# Shaping a nanobody against an anti-sigma factor antagonist

The starting design is a nanobody that sits on a mostly helical face of its target, an anti-sigma factor antagonist from Rhodobacterales.

Target sequence: MMQATETADGVLVLTVTAERIDAASAVHFKDGFRDATAAHGGRVVMDLAPVSFMDSSGLGAMVAALKSLGGRKLEICGLAPAVDKVFRLTRMDKVFIVHEQLDRALTQDGPEGADAA

Starting nanobody: QVQLVESGGGLVQAGGSLRLSCAASGFTFSSLMMAWYRQAPGKQRELVAAILLFGFTDYADFVKGRFTISRGNAKNTVYLQMNSLSVEDTAVYYCATAPDPDRRVPDQYWGQGTQVTVSS

Here is the predicted structure of the unmutated complex.
């Protein structure tokens, strides 16, 4: 469901490999996230660039992923227009730390300013 | 059609408390986002607090921990508990909703407002 890469600075980058995060994929998404993050205690950045569709079930899976981090923020980037609209309409852009793209997320020294969204 | 009815406003002395209620009707059960906004004379309408999907909340900076938004057991009622009120909190308070994210066109519904007046 996702590919995991750790940067030299200790940031775990998760690239979602599915085109959809919905009811059909929610279990695999949650399992993949838990497996990829189980041993990582630092920043987690999720790249959603391949994802073109998300519904309320997909949002629920994202929230479950966030909660599994035990108080850490979940940073996301690469929101396609349709997915970005879902986040904005539901104000979920206030819950997650949203970067425009991956390189912007990795050039910042943490989630400064993004929590104001 | 969605209807929102606010209640619980009134006159309160500074330092006092009020609990606002918003009853939503005309919609099948769902986890709608619900929010409180306020508008003081001569000011723009501003967000006070929101209860989002999945139980998350969003508060304006001026709330400073004094207000708490919550949902009733039946999930068709939203409350705003307001403590440590000051004159600056005097405003008309509005309840608002947003549509289910699975719908393509967002609709935001507003109540008629309830007046909160804080005397010094």
């Amino acid at each position: 469901m996702m590919q995991a890469t750790e940067t030299a600075d200790g940031v775990l980058v998760l690239t979602v490999t599915a085109e959809r995060i919905d009811a059909a994929s929610a279990v695999h998404f949650k399992d993949g996230f838990r497996d990829a993050t189980a041993a990582h205690g630092g920043r987690v950045v999720m790249d959603l660039a391949p994802v073109s569709f998300m519904d309320s079930s997909g949002l629920g899976a994202m929230v479950a992923a966030l909660k599994s981090l035990g108080g850490r923020k979940l940073e996301i980037c690469g929101l396609a227009p349709a997915v970005d609209k879902v986040f904005r309409l539901t104000r979920m852009d206030k819950v997650f730390i949203v970067h425009e793209q991956l390189d912007r997320a990795l050039t910042q020294d943490g989630p400064e300013g993004a929590d104001a969204a | 059609q969605v209807q929102l009815v606010e209640s619980g406003g009134g006159l309160v002395q500074a330092g006092g408390s009020l609990r606002l209620s918003c009853a939503a009707s005309g919609f099948t059960f769902s986890s709608l986002m619900m929010a409180w906004y306020r508008q003081a004379p001569g000011k723009q309408r501003e967000l006070v607090a929101a209860i989002l999907l999945f139980g998350f909340t969003d508060y304006a900076d001026f709330v400073k921990g004094r207000f708490t938004i919550s949902r009733g057991n039946a999930k068709n009622t939203v409350y705003l508990q307001m403590n440590s009120l000051s004159v600056e909190d005097t405003a008309v308070y509005y309840c608002a909703t947003a549509p289910d994210p699975d719908r393509r066109v967002p609709d935001q519904y507003w109540g008629q407002g309830t007046q909160v007046t804080v005397s010094s």

In the binder's CDR2, Phe54 and Phe56 cover a hydrophobic patch around target Val63, while Leu52 and Asp58 meet target Arg91. CDR1's Met33 and CDR3's Pro101 rest on target Thr90, and CDR3's Asp102 hydrogen-bonds to target Ser56. Numbering is sequential along each chain and follows no antibody scheme.

All structures and outcomes here are computed, not measured. Each trial makes replacements in the incumbent, the best binder design so far.

## Trial 1

Problem: Binder Phe56 lies against target Val63, Leu66 and Val95, and binder Ala98 grazes target Leu89. How do F56Y and A98L fare?

Solution: The pair ranks higher and becomes the incumbent. Tyr56 trades target Leu66 for Met92, while Leu98 makes no lasting contact. Binder Leu47, Asp58 and Pro99 gain target Arg91, Lys94 and Leu89 respectively, and binder Leu53 leaves target Thr90. The wider packing may explain the gain, though neither replacement is isolated.

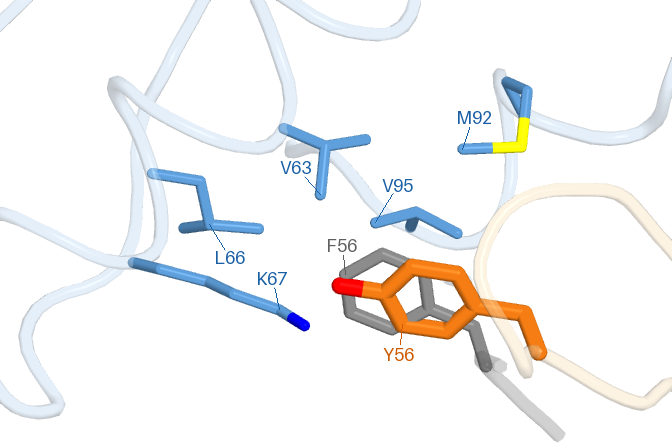
F56Y, with the old side chain gray, the new one orange, and target Val63, Leu66, Met92 and Val95 blue. In every panel, a dashed line is a polar contact in that particular model; the text counts only contacts that most of the models share.

## Trial 2

Problem: Binder Leu52 rests against target Arg91. What does L52H do?

Solution: It ranks far lower, with no reliable binding arrangement, and is dropped. A polar ring probably suits the arginine's aliphatic stem less well than leucine does.

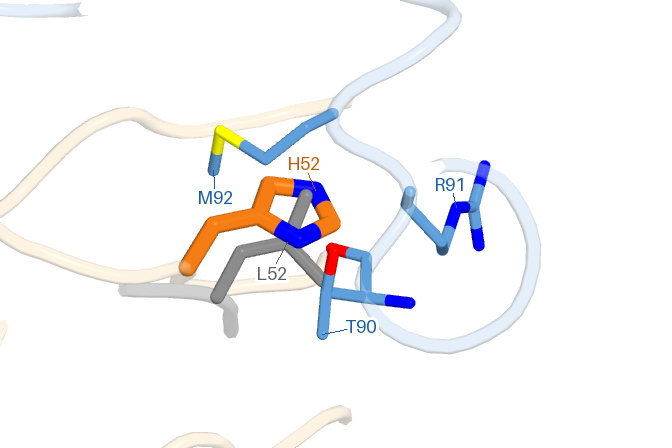
L52H beside target Thr90, Arg91 and Met92.

## Trial 3

Problem: In the binder, Leu53 brushes target Leu59, Asp58 forms a salt bridge with target Arg91 and touches Lys94, and Pro99 meets target Leu89. What follows from L53F, D58Y and P99W?

Solution: This is a poorer predicted binder, so the incumbent stays. Its placement is uncertain, perhaps through losing the salt bridge or crowding by the new rings.

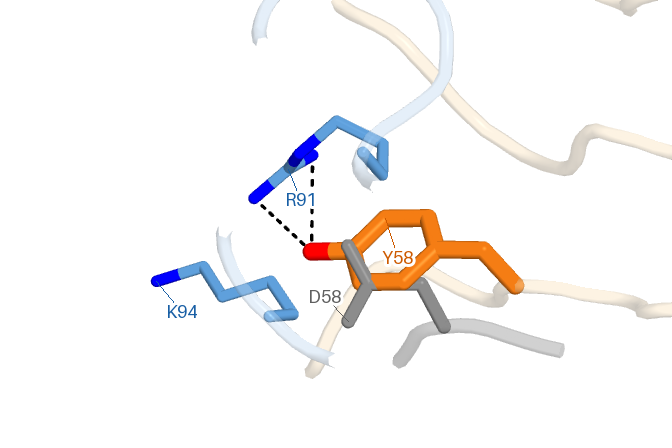
D58Y with target Arg91 and Lys94.

## Trial 4

Problem: Binder Met33 and Pro101 share target Thr90, the proline also touching target Ser56. Binder Tyr56 covers target Val63, Met92 and Val95. How do M33N, Y56E and P101G compare?

Solution: They rank far lower and are discarded. No dependable complex emerges. A charge on the hydrophobic patch is a plausible cause, as is a looser CDR3.

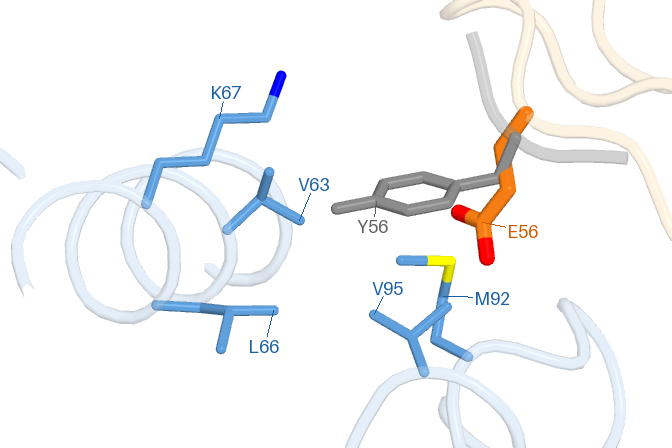
Y56E laid onto the incumbent's pose, near target Val63, Met92 and Val95.

## Trial 5

Problem: Binder Phe54 spans target Leu59, Gly60 and Val63. Binder Tyr56 shares Val63, and binder Asp58 pairs with target Arg91. What comes of F54L, Y56Q and D58P?

Solution: The set is computed to be strongly unfavorable and is not kept. It cannot be placed reliably, possibly because CDR2 loses both aromatic rings and its salt bridge at once.

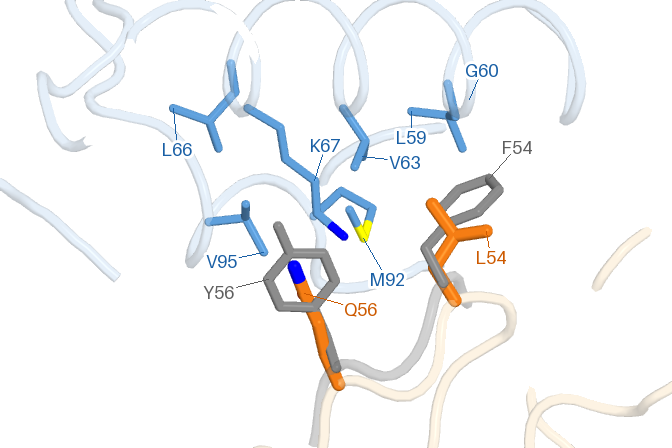
F54L and Y56Q laid onto the incumbent's pose, near target Leu59, Gly60, Val63 and Val95.

## Trial 6

Problem: Binder Leu32, Val105 and Pro106 have no consistent target partner. What is the effect of L32H, V105L and P106D?

Solution: The variant ranks higher and takes over as incumbent. The new residues also lack steady contacts, but binder Phe54 gains target Met92. The benefit may be indirect, and the contacts do not reveal which replacement supplies it.

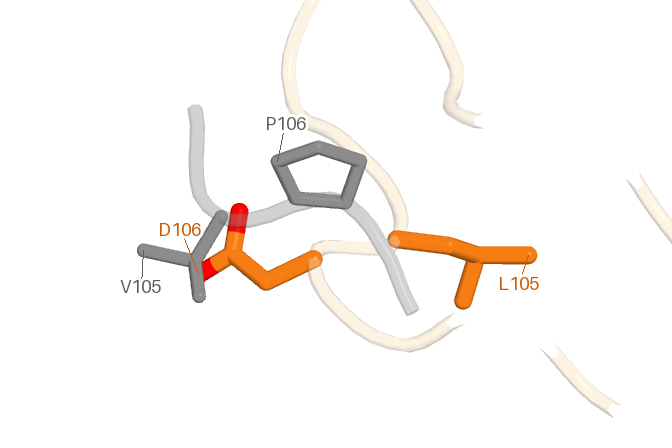
V105L and P106D, with the old binder laid onto the new pose and no target residue close enough to draw.

## Trial 7

Problem: Binder Leu53 skims target Leu59 and Met92, binder Tyr56 covers target Val63 and Val95, and binder Asp102 hydrogen-bonds to target Ser56. Where do L53I, Y56I and D102H rank?

Solution: They rank far lower, leaving the incumbent in place. With no trustworthy pose, the lost aromatic ring and the lost carboxylate are both suspects.

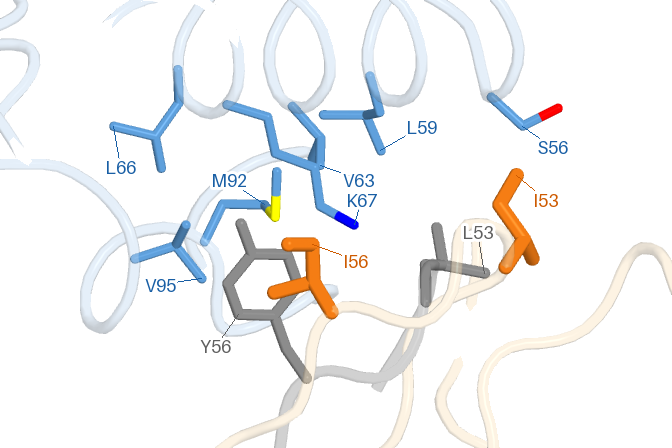
Y56I and L53I with target Leu59, Val63, Met92 and Val95.

## Trial 8

Problem: Binder Leu53 lightly touches target Leu59 and Met92, and binder Pro101 meets target Ser56, Leu59 and Thr90. Binder Asp102 bonds to that serine, close to the like-charged target Asp55. What do L53M, P101L and D102H do?

Solution: They give a much poorer predicted binder, which finds no convincing fit and is dropped. Any relief of charge repulsion seems outweighed, perhaps by lost hydrogen bonds or loop rigidity.

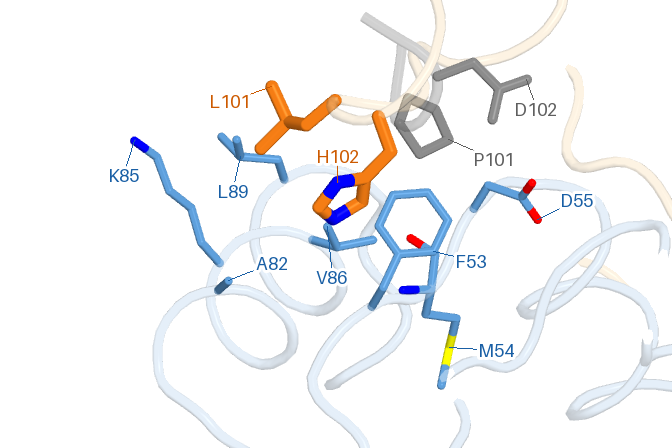
P101L and D102H near target Asp55, Val86 and Leu89.

## Trial 9

Problem: Binder Tyr56 sits on target Val63 and Val95, while binder Leu98 just reaches target Arg91. How do Y56S and L98F fare?

Solution: The incumbent holds, as the pair ranks far lower without a settled pose. Serine is probably too small and polar to cover the valines, though the added phenylalanine could also interfere.

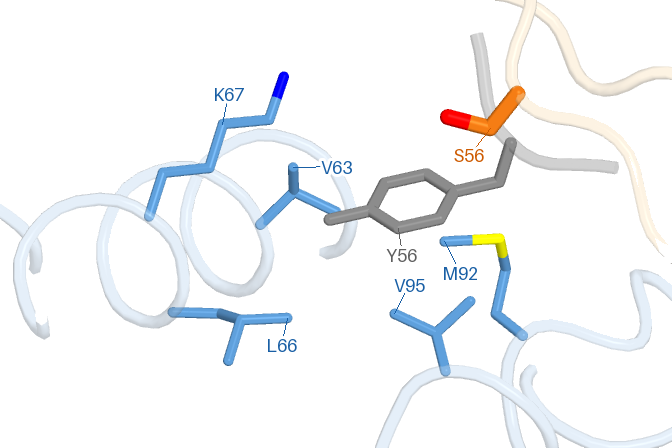
Y56S laid onto the incumbent's pose, near target Val63 and Val95.

## Trial 10

Problem: Binder Leu52 contacts target Arg91 and Met92, and binder Tyr56 contacts target Val63 and Val95. What happens with L52Q and Y56N?

Solution: The combination is computed to be highly unfavorable and is set aside. No clear docking results, plausibly because amides are poor substitutes for nonpolar packing surfaces.

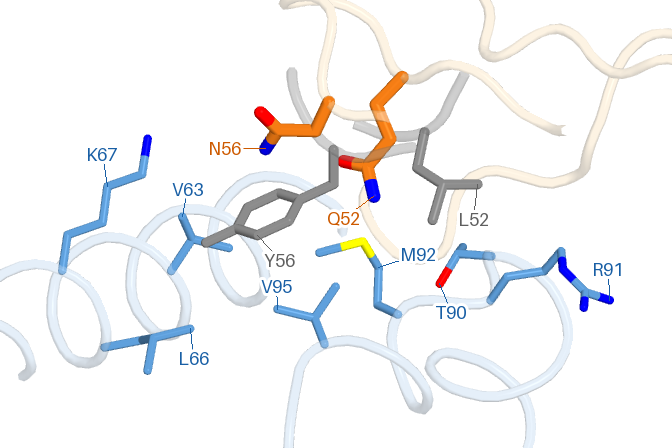
Y56N and L52Q laid onto the incumbent's pose, near target Val63, Arg91, Met92 and Val95.

## Trial 11

Problem: Binder Leu52 and Phe54 share target Met92, and the ring also spans target Leu59, Gly60 and Val63. How do L52E and F54L compare?

Solution: They rank far lower, lack a reliable pose and are not kept. Glutamate could in principle pair with target Arg91, but burying its charge or shrinking binder Phe54 may cost more.

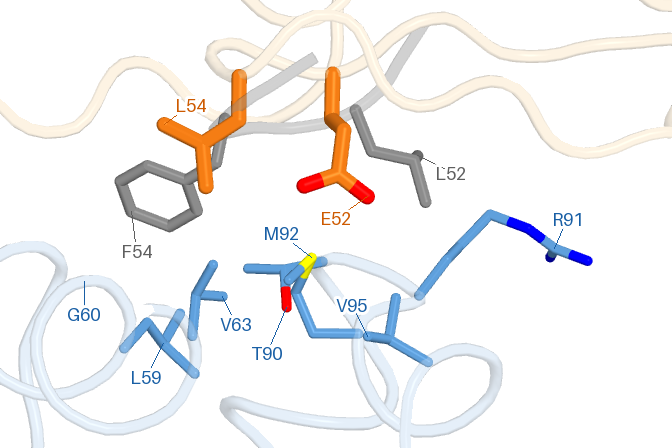
F54L and L52E laid onto the incumbent's pose, near target Gly60, Val63, Arg91 and Met92.

## Trial 12

Problem: Binder Leu52 leans on target Arg91 and Met92, and binder Asp102 bonds to the side chain and backbone of target Ser56. What do L52Y and D102Y bring?

Solution: The result is a much poorer predicted binder, and the incumbent stays. In a shifted pose, Tyr52 meets target Thr90 and Arg91. Tyr102 lies against target Phe53, Met54, Asp55 and Val86, hydrogen-bonding to the backbone of Met54 and Asp55. Binder Tyr56 gains target Arg91 and Lys94, while binder Phe54 gains target Val95 but leaves Leu59 and Gly60. The new contacts apparently fail to repay those surrendered.

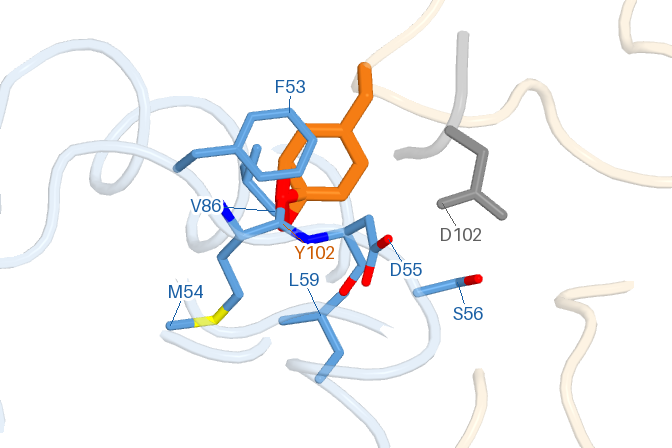
D102Y with target Phe53, Met54, Asp55, Ser56 and Val86.

## Trial 13

Problem: Binder Tyr56 covers target Val63 and Val95, whereas binder Asp100 and Asp106 have no steady partners. What follows from Y56F, D100Y and D106P?

Solution: The variant ranks far lower, cannot be placed with confidence and is discarded. Y56F and D106P restore starting residues, so the cause may be D100Y, the undoing of earlier gains, or both.

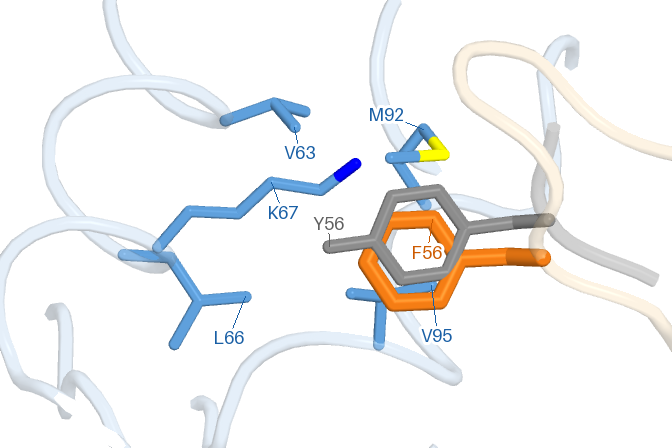
Y56F beside target Val63, Leu66 and Val95.

## Trial 14

Problem: Binder Leu52, Phe54 and Tyr56 together cover target Leu59, Gly60, Val63, Arg91, Met92 and Val95. Where do L52H, F54M and Y56V rank?

Solution: They rank lower and are dropped. His52 meets target Arg91, Met92 and Val95, so histidine can fit in this setting. Binder Met54 touches target Val63, Ala64 and Lys67, and binder Val56 touches target Lys67 and Val95. Binder Leu98 and Pro101 gain target Arg91 and Val86 respectively. Keeping positions 54 and 56 hydrophobic may preserve docking without matching the aromatic coverage.

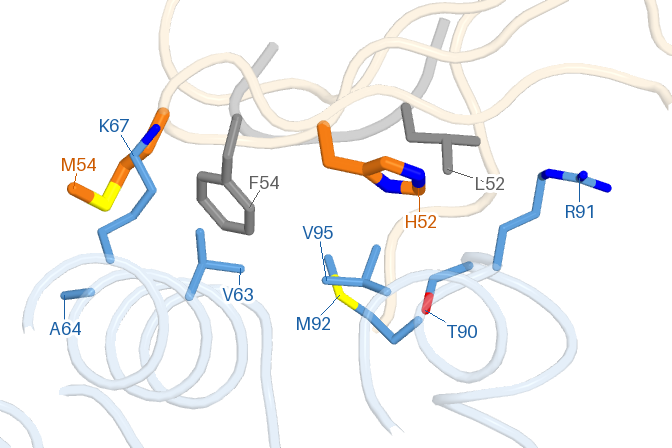
F54M and L52H with target Val63, Ala64, Lys67, Arg91 and Met92.

## Trial 15

Problem: Binder Met33 rests on target Thr90. What does M33G do?

Solution: It is computed to be strongly favorable and becomes the incumbent. Glycine makes no steady contact, but binder Leu98 now settles against target Arg91. Removing a long side chain may relieve crowding, although the contacts alone do not explain so large a gain.

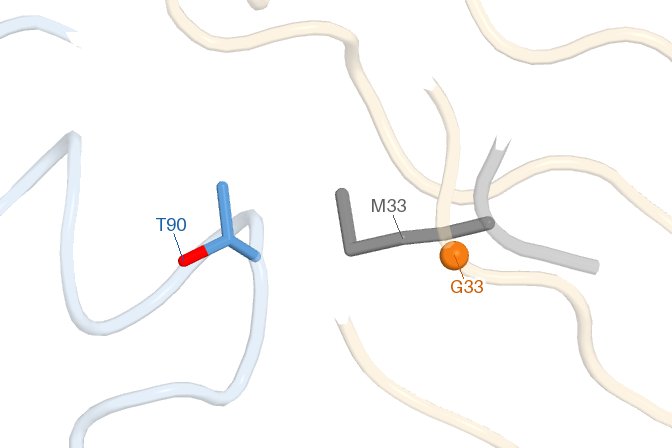
M33G beside target Thr90.

## Trial 16

Problem: Binder Leu52 touches target Arg91 and Met92, binder Tyr56 covers target Val63 and Val95, and binder Asp58 pairs with the arginine. How do L52V, Y56N and D58Y fare?

Solution: They rank far lower and are not carried forward. No credible complex forms, probably reflecting reduced hydrophobic packing, the missing salt bridge, or both.

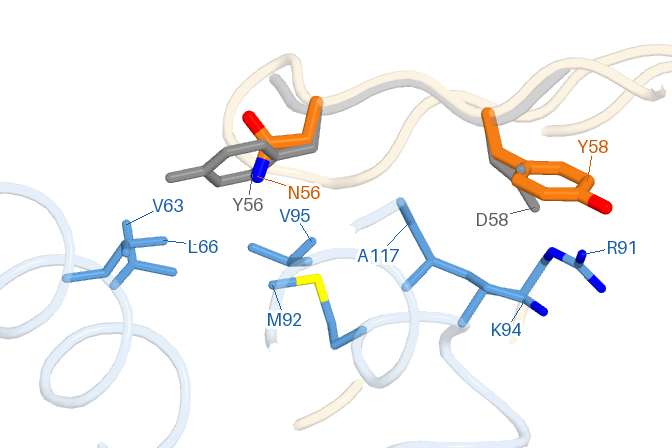
Y56N and D58Y laid onto the incumbent's pose, near target Val63, Arg91, Lys94 and Val95.

## Trial 17

Problem: Binder Leu52 meets target Arg91 and Met92, and binder Pro101 meets target Ser56, Leu59 and Thr90. Binder Leu105 now lies on target Lys85 and Val86. What comes of L52Y, P101M and L105Y?

Solution: This much poorer predicted binder leaves the incumbent unchanged. Its pose is unresolved, and the larger side chains may overfill the interface.

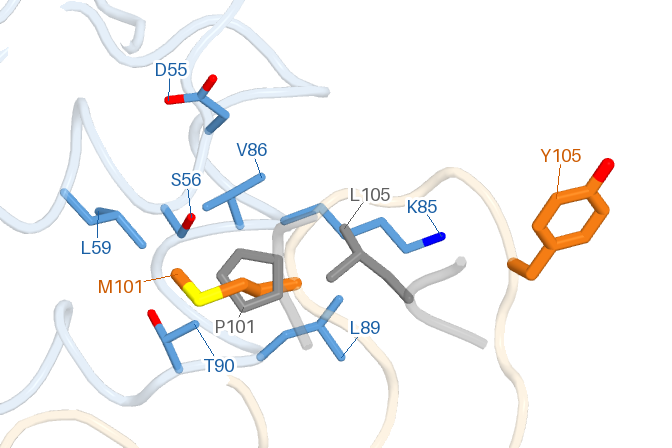
P101M and L105Y with target Ser56, Leu59, Lys85, Val86 and Thr90.

## Trial 18

Problem: Binder Asp100 makes no persistent target contact. What is the effect of D100S?

Solution: It ranks lower and is dropped. Serine likewise has no steady partner, and binder Pro101 gains target Val86. The contacts do not explain the decline, though aspartate may help shape CDR3.

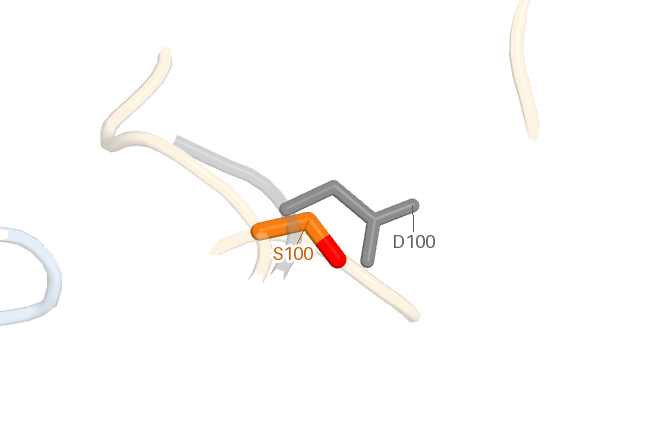
D100S, with no target residue close enough to draw.

## The final design and what the target wants

The best design comes from trial 15 and carries L32H, M33G, F56Y, A98L, V105L and P106D. It ranks far higher than the start, with a confidently predicted interface.

Final sequence: QVQLVESGGGLVQAGGSLRLSCAASGFTFSSHGMAWYRQAPGKQRELVAAILLFGYTDYADFVKGRFTISRGNAKNTVYLQMNSLSVEDTAVYYCATLPDPDRRLDDQYWGQGTQVTVSS

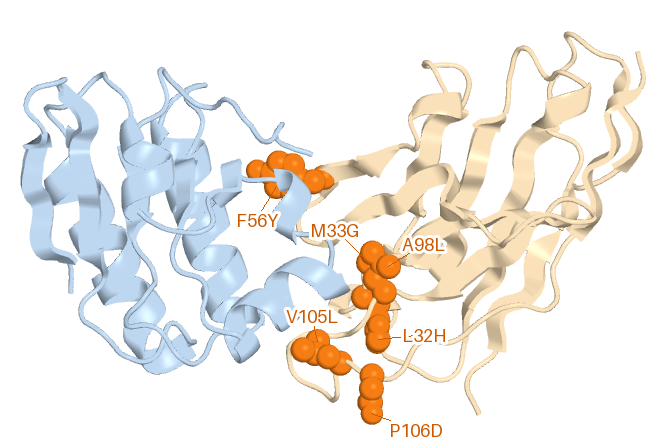
The final complex, with the target pale blue, the binder pale orange and side chains that differ from the start as orange spheres.

In CDR2, the predictions favor leucine at 52 against target Arg91 and Met92, aromatic rings at 54 and 56 over the patch around target Val63, and aspartate at 58 to pair with target Arg91. In CDR3, they favor Pro101 and Asp102 at target Ser56, with binder Leu98, Pro99 and Leu105 adding nonpolar contact on target Arg91, Leu89 and the Lys85–Val86 pair respectively. Most of these preferences are inferred from grouped replacements. Single replacements support binder Gly33 over methionine, Leu52 over histidine and Asp100 over serine.

The predictions argue against polar or bulky residues at binder position 52, giving up the rings at 54 and 56 or the carboxylates at 58 and 102, and replacing Pro101. They also suggest that removing a side chain can help more than adding contacts.